A phenylalanine on a β-strand, flanked by a valine, a second phenylalanine and several polar loops, marked the site on this target, a pyridoxamine 5'-phosphate oxidase N-terminal domain-containing protein from Candidatus Wolfebacteria. The binder was a nanobody (VHH). All structures and outcomes here were computed predictions, and none was tested experimentally.

Target sequence: MNLTEKQKELLNRRKVVALATASKDADPQVTFVEINLVEDDDLVFTDNQMTTARNNILENGKVVLMAFEQDYGYCLKLFGTAQYHTGGERFEYVKHLADNEGFSPRAAVVITIEHVIEFS

Starting nanobody: QVQLVESGGGLVQPGGRLRLSCAASGFPFRLYDMQWYRQSPGTERELVAAIGPLVPFTDYGDSVKGRFTISRDNAKTTVYLEMNSLKPEDTATYYCSASREDIEYWGRGTQVTVSS

Residues were numbered sequentially along each chain, without an antibody numbering scheme. At the start, the nanobody's CDR1 spanned target Val16, Glu34, Gln49 and Phe103, and CDR2 covered the two phenylalanines, target Phe32 and Phe68. CDR3 lay along target Thr31 and the stretch from Gln49 to Ala53. Each round made one or more replacements in the baseline, meaning the best design so far, and was judged against it.

Round 1 made Phe27Tyr in CDR1, where the phenylalanine only grazed target Gln49 and Phe103. The replacement was predicted to be tolerated, with no real change, and the baseline stood. Tyrosine grazed the same two residues, so its added hydroxyl apparently found no useful partner.

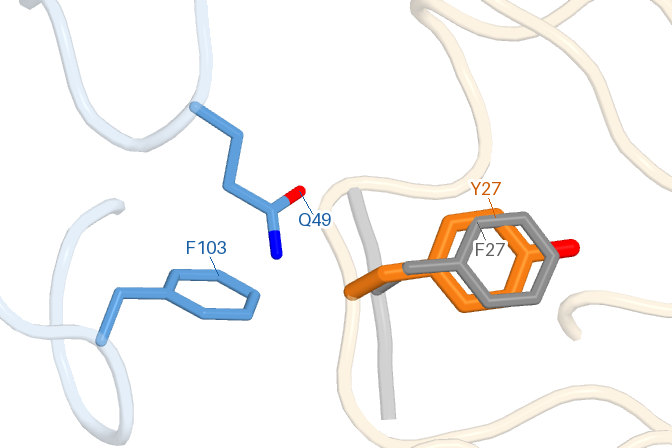
Phe27Tyr beside target Gln49 and Phe103, with the old side chain in gray, the new one in orange and target residues in blue. These views use one predicted model apiece and draw its polar contacts as dashes; only those that persist from model to model count as bonds in the text.

Round 2 tried Arg100Ile in CDR3, where arginine hydrogen-bonded to target Thr31 and the backbone of target Phe32. This was predicted to be damaging and was dropped. Isoleucine rested on target Gln49 but could make neither bond. Binder Tyr32, Leu54 and Asp102 each lost a contact too, suggesting that the arginine helped to seat the wider interface.

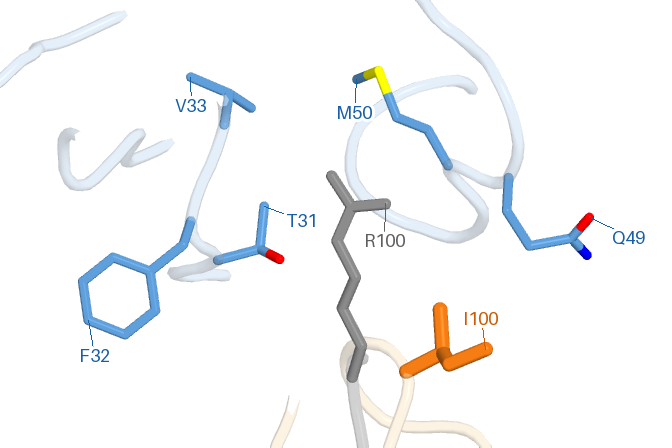
Arg100Ile with target Thr31, Phe32, Val33, Gln49 and Met50.

In round 3, Pro53Phe replaced a CDR2 proline that sat against target Phe32. The prediction was severely damaging. The nanobody could no longer be placed reliably, leaving no contacts to interpret, though the larger ring may have lacked room or altered the loop's shape.

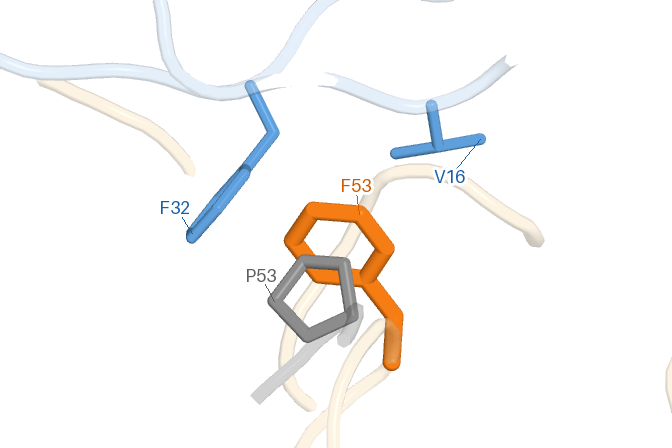
Pro53Phe with target Val16 and Phe32.

Round 4 combined Tyr32Phe/Pro56Arg/Asp102Phe, one in each CDR. The tyrosine had hydrogen-bonded to target Gln49, the proline had brushed target Gln70, and the aspartate had bonded to target Thr51 and Thr52. Together they were predicted to be highly damaging, and no dependable binding arrangement emerged. Removing two hydrogen-bonding groups was a plausible cause, but no single replacement could be blamed.

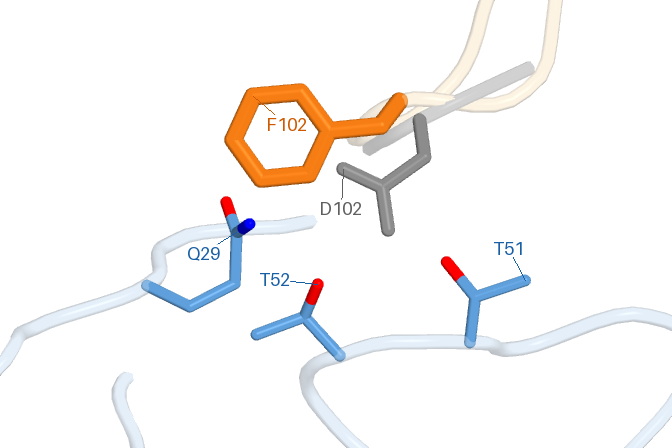
Asp102Phe with target Gln29, Thr51 and Thr52.

Round 5 introduced Arg30Thr/Pro53Trp/Glu101Leu. The arginine had formed a salt bridge with target Glu34, the proline had met target Phe32, and the glutamate had hydrogen-bonded to the target backbone at Thr51, Thr52 and Ala53. This set was also predicted to be severely damaging, with the nanobody's position left uncertain. Lost polar anchors and added bulk could each have contributed.

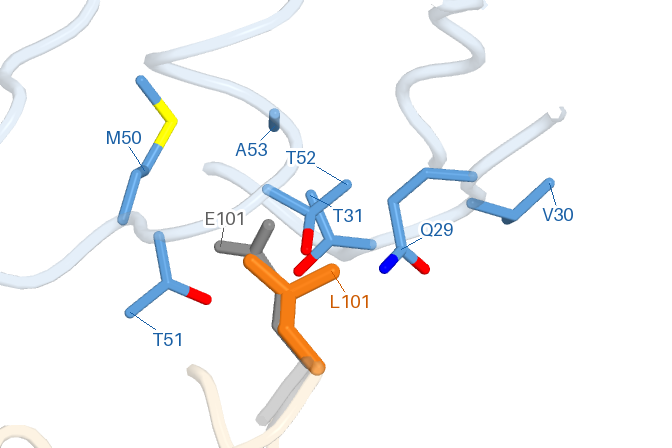
Glu101Leu, laid onto the earlier design's pose, with target Gln29 to Thr31 and Met50 to Ala53.

Round 6 made Pro56Trp alone, at the CDR2 proline that lightly touched target Gln70. It was predicted to be advantageous and entered the baseline. Tryptophan lay against target Arg14, Phe68 and Gln70, although binder Asp102 lost its packing against target Thr51. The broad indole probably covered surface that proline could not reach, and such rings suit both aromatic neighbours and the long side chains of arginine and glutamine.

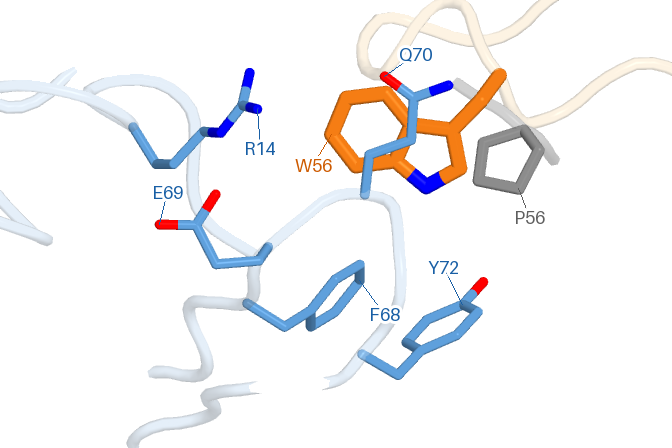
Pro56Trp with target Arg14, Phe68, Glu69, Gln70 and Tyr72.

Round 7 tested Arg100Ser, at the arginine bonded to target Thr31 and the target Phe32 backbone. A damaging effect was predicted, so arginine stayed. Serine kept a bond to Thr31 but not the one to the backbone. Taken with the isoleucine result, this suggested that the position needed reach as well as hydrogen-bond donors.

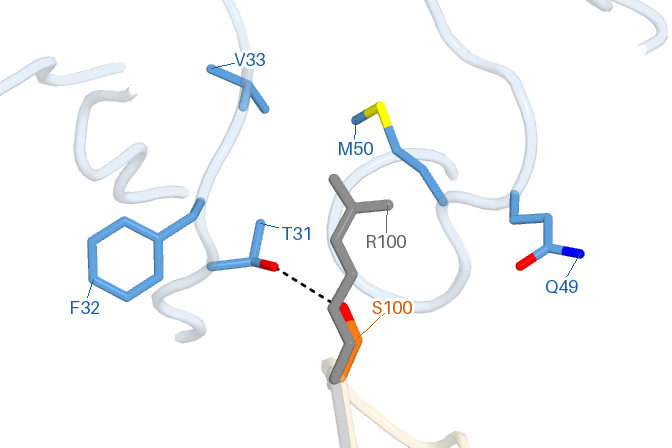
Arg100Ser with target Thr31, Phe32, Val33, Gln49 and Met50.

In round 8, Pro28Lys replaced a CDR1 proline resting on target Gln49 and Phe103. The replacement was predicted to be advantageous and was carried forward. Lysine lay along target Asn48 and Phe103 and hydrogen-bonded to target Asn100 and the Asp99 backbone, while its own backbone bonded to target Gln49. The gain likely came from a long side chain reaching a target helix, and perhaps from the backbone NH that proline lacks.

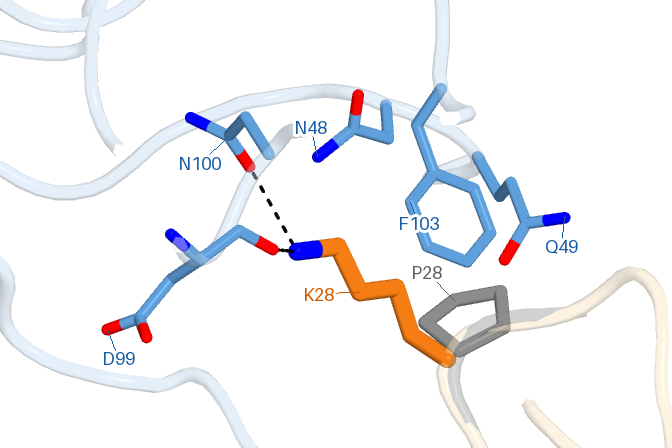
Pro28Lys with target Asn48, Gln49, Asp99, Asn100 and Phe103.

Round 9 combined Arg30Lys/Phe57Leu/Asp102Glu. The arginine had paired with target Glu34, the CDR2 phenylalanine had leaned on target Phe68, and the aspartate had bonded to target Thr51 and Thr52. The trio was predicted to be advantageous, and all three joined the baseline. Lysine kept the salt bridge and added contact with target Val16, leucine only skimmed target Tyr72, and glutamate bonded to both threonines without the earlier backbone bond. These contacts did not show which replacement was responsible.

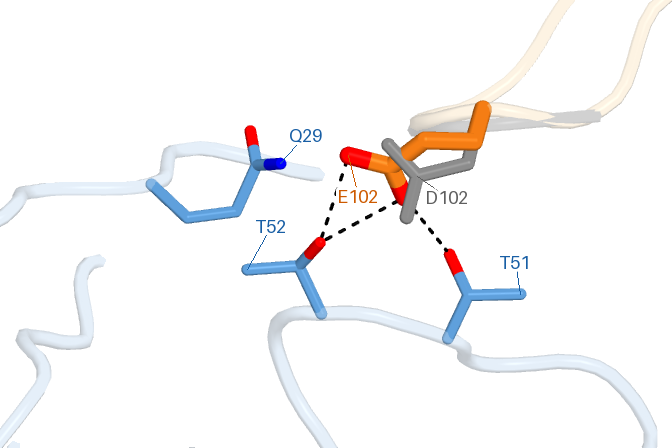
Asp102Glu with target Gln29, Thr51 and Thr52.

Round 10 tried Trp56Tyr. By then the tryptophan lay against target Arg14, Glu69 and Gln70 and hydrogen-bonded to target Tyr72. Tyrosine was predicted to be damaging and was not kept. It scarcely reached Gln70, and new packing by binder Val55 on target Phe68 and Gln70 evidently did not compensate. The size of the indole seemed to matter more than aromatic character alone.

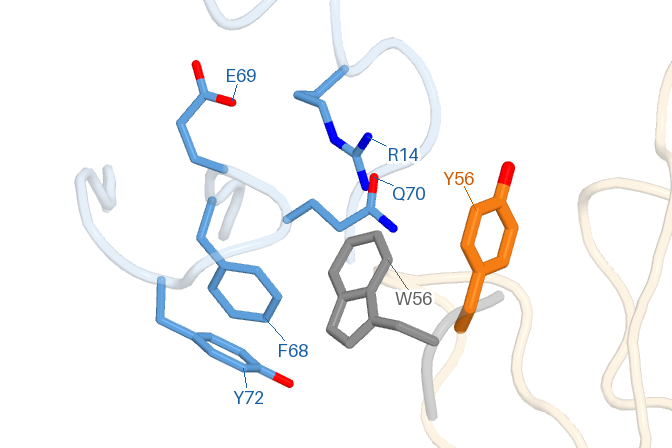
Trp56Tyr with target Arg14, Phe68, Glu69, Gln70 and Tyr72.

Round 11 made Leu31Met in CDR1, where leucine nestled against target Val16, Val33 and Glu34. The prediction was damaging, and leucine remained. Methionine touched the same residues and binder Leu54 gained contact with target Val16, so the contacts did not explain the result. A branched, less flexible side chain may simply have fitted better.

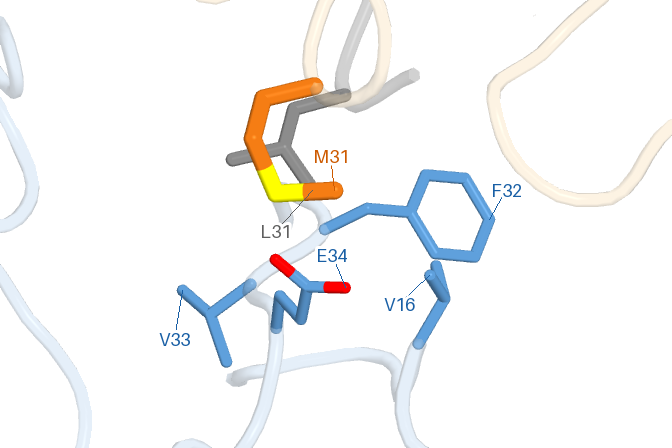
Leu31Met with target Val16, Phe32, Val33 and Glu34.

In round 12, Tyr105Arg changed a CDR3 residue in marginal contact with target Gln49. It was predicted to be tolerated but neutral, leaving the baseline as it was. Arginine made no lasting contact with the target, consistent with a position outside the working interface.

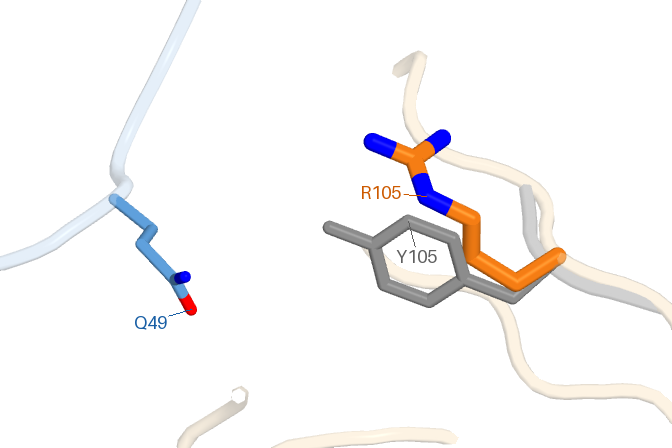
Tyr105Arg with target Gln49.

Round 13 tested Pro53Glu, at the proline against target Phe32. A severely damaging effect was predicted. Glutamate contacted both target Val16 and Phe32, which probably pressed a charge onto a nonpolar patch. Like phenylalanine earlier, it also gave up proline's compactness and backbone constraint.

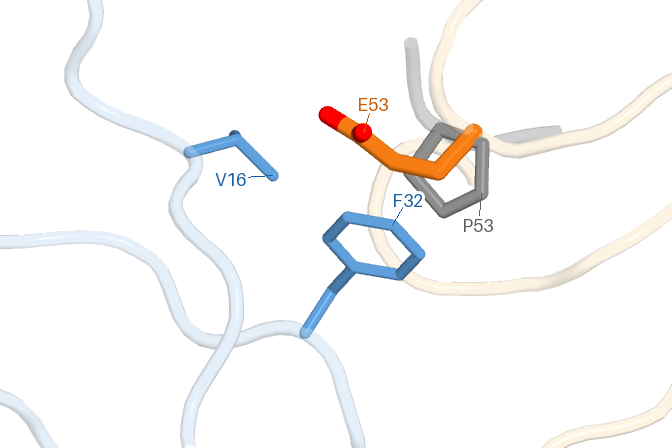
Pro53Glu with target Val16 and Phe32.

Round 14 made Phe27Asp, at the ring that grazed target Gln49 and Phe103. The replacement was predicted to be tolerated, with no net gain, and was not adopted. Aspartate settled against Gln49, the backbone of binder Gly26 bonded to that same residue, and binder Glu101 gained a bond to target Thr51. The extra polar contacts may have only repaid the cost of displacing water.

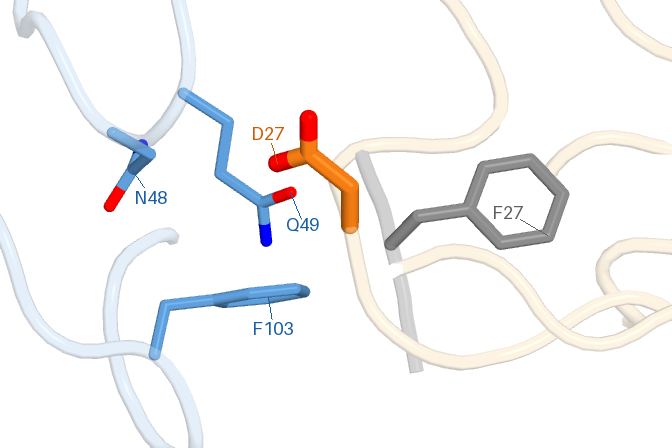
Phe27Asp with target Asn48, Gln49 and Phe103.

Round 15 tried Glu101Phe in CDR3. The glutamate had lain against target Gln29, Thr31 and Thr51 and bonded to the target backbone from Thr51 to Ala53. Phenylalanine was predicted to be highly damaging. It still met Gln29 and Thr31 but made none of those bonds, and binder Ile103 lost contact with target Thr51. A target helix began at Thr52, and free backbone NH groups at the start of a helix welcome a carboxylate, so the glutamate had probably served as a cap.

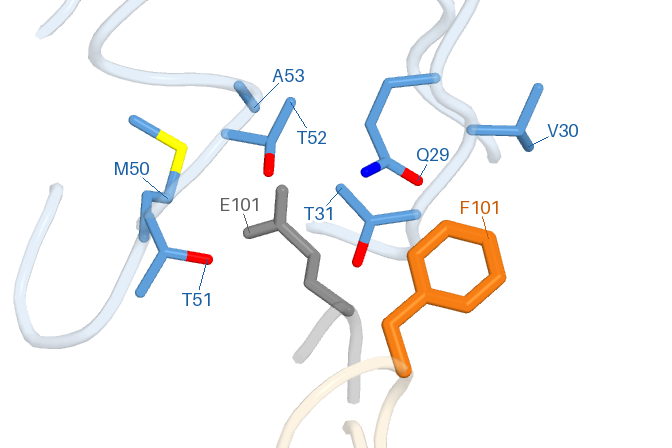
Glu101Phe with target Gln29 to Thr31 and Met50 to Ala53.

Round 16 repeated Pro53Phe on the newer baseline, where proline still sat against target Phe32. Once more it was predicted to be severely damaging. This time the ring could be placed, against target Val16 and Phe32, but binder Leu54 lost its own contact with Phe32. Added bulk seemed to displace a useful neighbour.

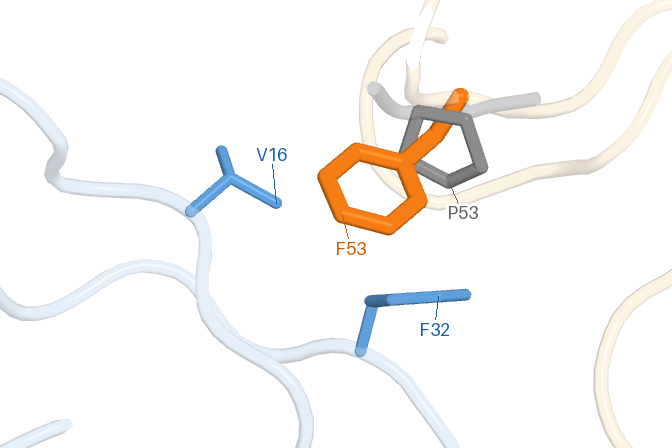
Pro53Phe with target Val16 and Phe32.

Round 17 combined Leu31Ala/Leu54Val/Glu102Lys. The first leucine had covered target Val16, Val33 and Glu34, the second had covered target Phe32 and Phe68, and the glutamate had bonded to target Thr51 and Thr52. The combination was predicted to be highly damaging. Alanine hardly reached target Phe32, valine kept Phe32 but lost Phe68, and lysine merely brushed the threonines. Both nonpolar packing and hydrogen bonding were reduced, and their shares could not be separated.

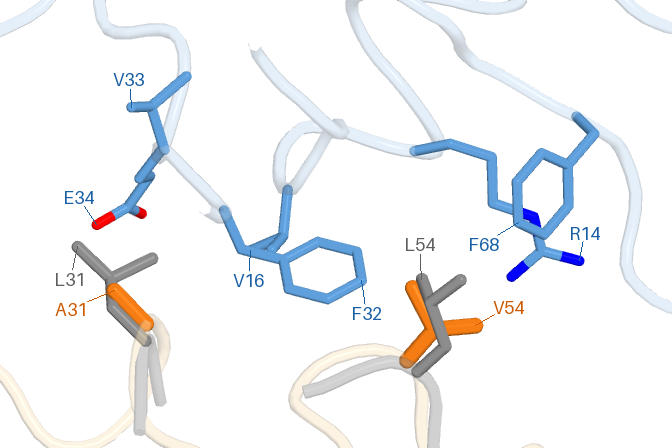
Leu54Val and Leu31Ala with target Arg14, Val16, Phe32, Val33, Glu34 and Phe68.

Round 18 introduced Phe27Leu/Leu57Phe/Glu101Asp. The phenylalanine had grazed target Gln49 and Phe103, the leucine had skimmed target Tyr72, and the glutamate had held the target backbone from Thr51 to Ala53. The set was predicted to be damaging and was discarded. Binder positions 27 and 57 remained peripheral, and aspartate kept the backbone bonds. Despite some new bonds, binder Arg100 lost its bond to target Thr31 and binder Glu102 its bond to target Thr51. The shorter acid may have shifted CDR3, though it was never tested alone.

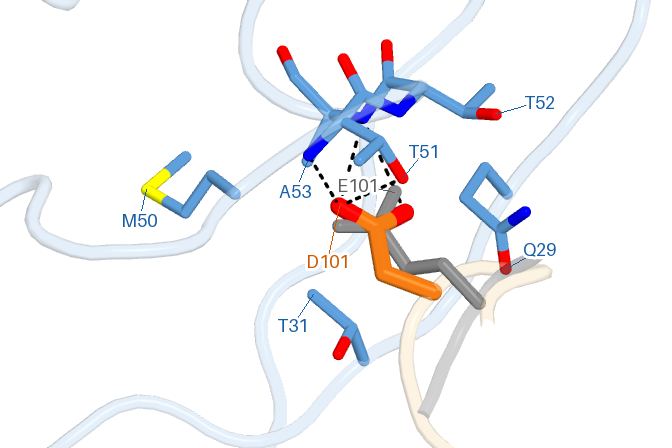
Glu101Asp with target Gln29, Thr31 and Met50 to Ala53.

Round 19 made Leu57Gly, at the CDR2 leucine that just reached target Tyr72. Glycine was predicted to be damaging, so leucine stayed. The position lost steady contact with the target, and although binder Leu54 gained target Val16, binder Trp56 lost its packing on target Arg14 and Gln70. A more flexible backbone probably left the tryptophan poorly supported.

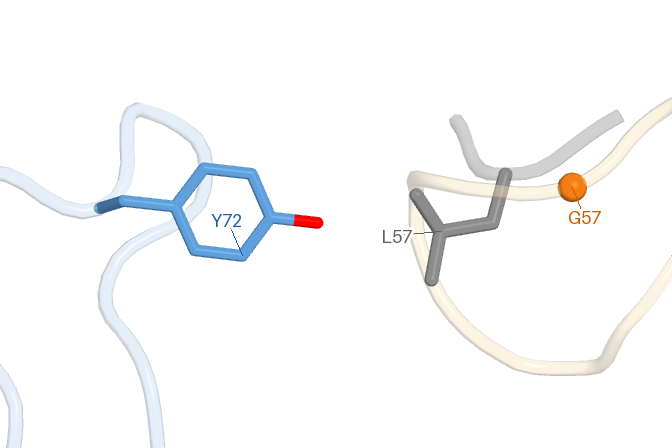
Leu57Gly with target Tyr72.

The best design overall was the baseline established in round 9, carrying Pro28Lys/Arg30Lys/Pro56Trp/Phe57Leu/Asp102Glu. Together these replacements were predicted to be strongly advantageous over the start, and the interface was modelled with confidence.

Final nanobody: QVQLVESGGGLVQPGGRLRLSCAASGFKFKLYDMQWYRQSPGTERELVAAIGPLVWLTDYGDSVKGRFTISRDNAKTTVYLEMNSLKPEDTATYYCSASREEIEYWGRGTQVTVSS

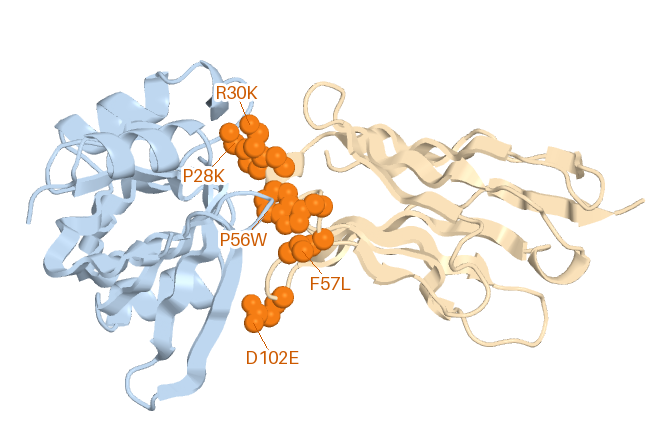
The whole final complex, with the target in pale blue, the binder in pale orange and side chains that differ from the start as orange spheres.

Overall, the predictions favored a closely fitted nonpolar centre bordered by polar anchors. The centre used leucines at binder positions 31 and 54 and proline at 53 to cover target Val16, Phe32, Val33 and Phe68. Tryptophan at 56 extended it toward target Arg14 and Gln70. In CDR3, the preferred residues were arginine at 100 for target Thr31 and the Phe32 backbone, glutamate at 101 for the start of the target helix, and an acid at 102 for target Thr51 and Thr52. In CDR1, they were lysine at 28 reaching target Asp99 and Asn100 and a positive charge at 30 facing target Glu34, with binder Tyr32 bonded to target Gln49.

The predictions most strongly disfavored bulk or charge at binder position 53 and a nonpolar residue at 101. They also went against shorter side chains at 100, a smaller ring at 56, methionine at 31 and glycine at 57. Binder positions 27 and 105 accepted quite different side chains but offered no predicted gain.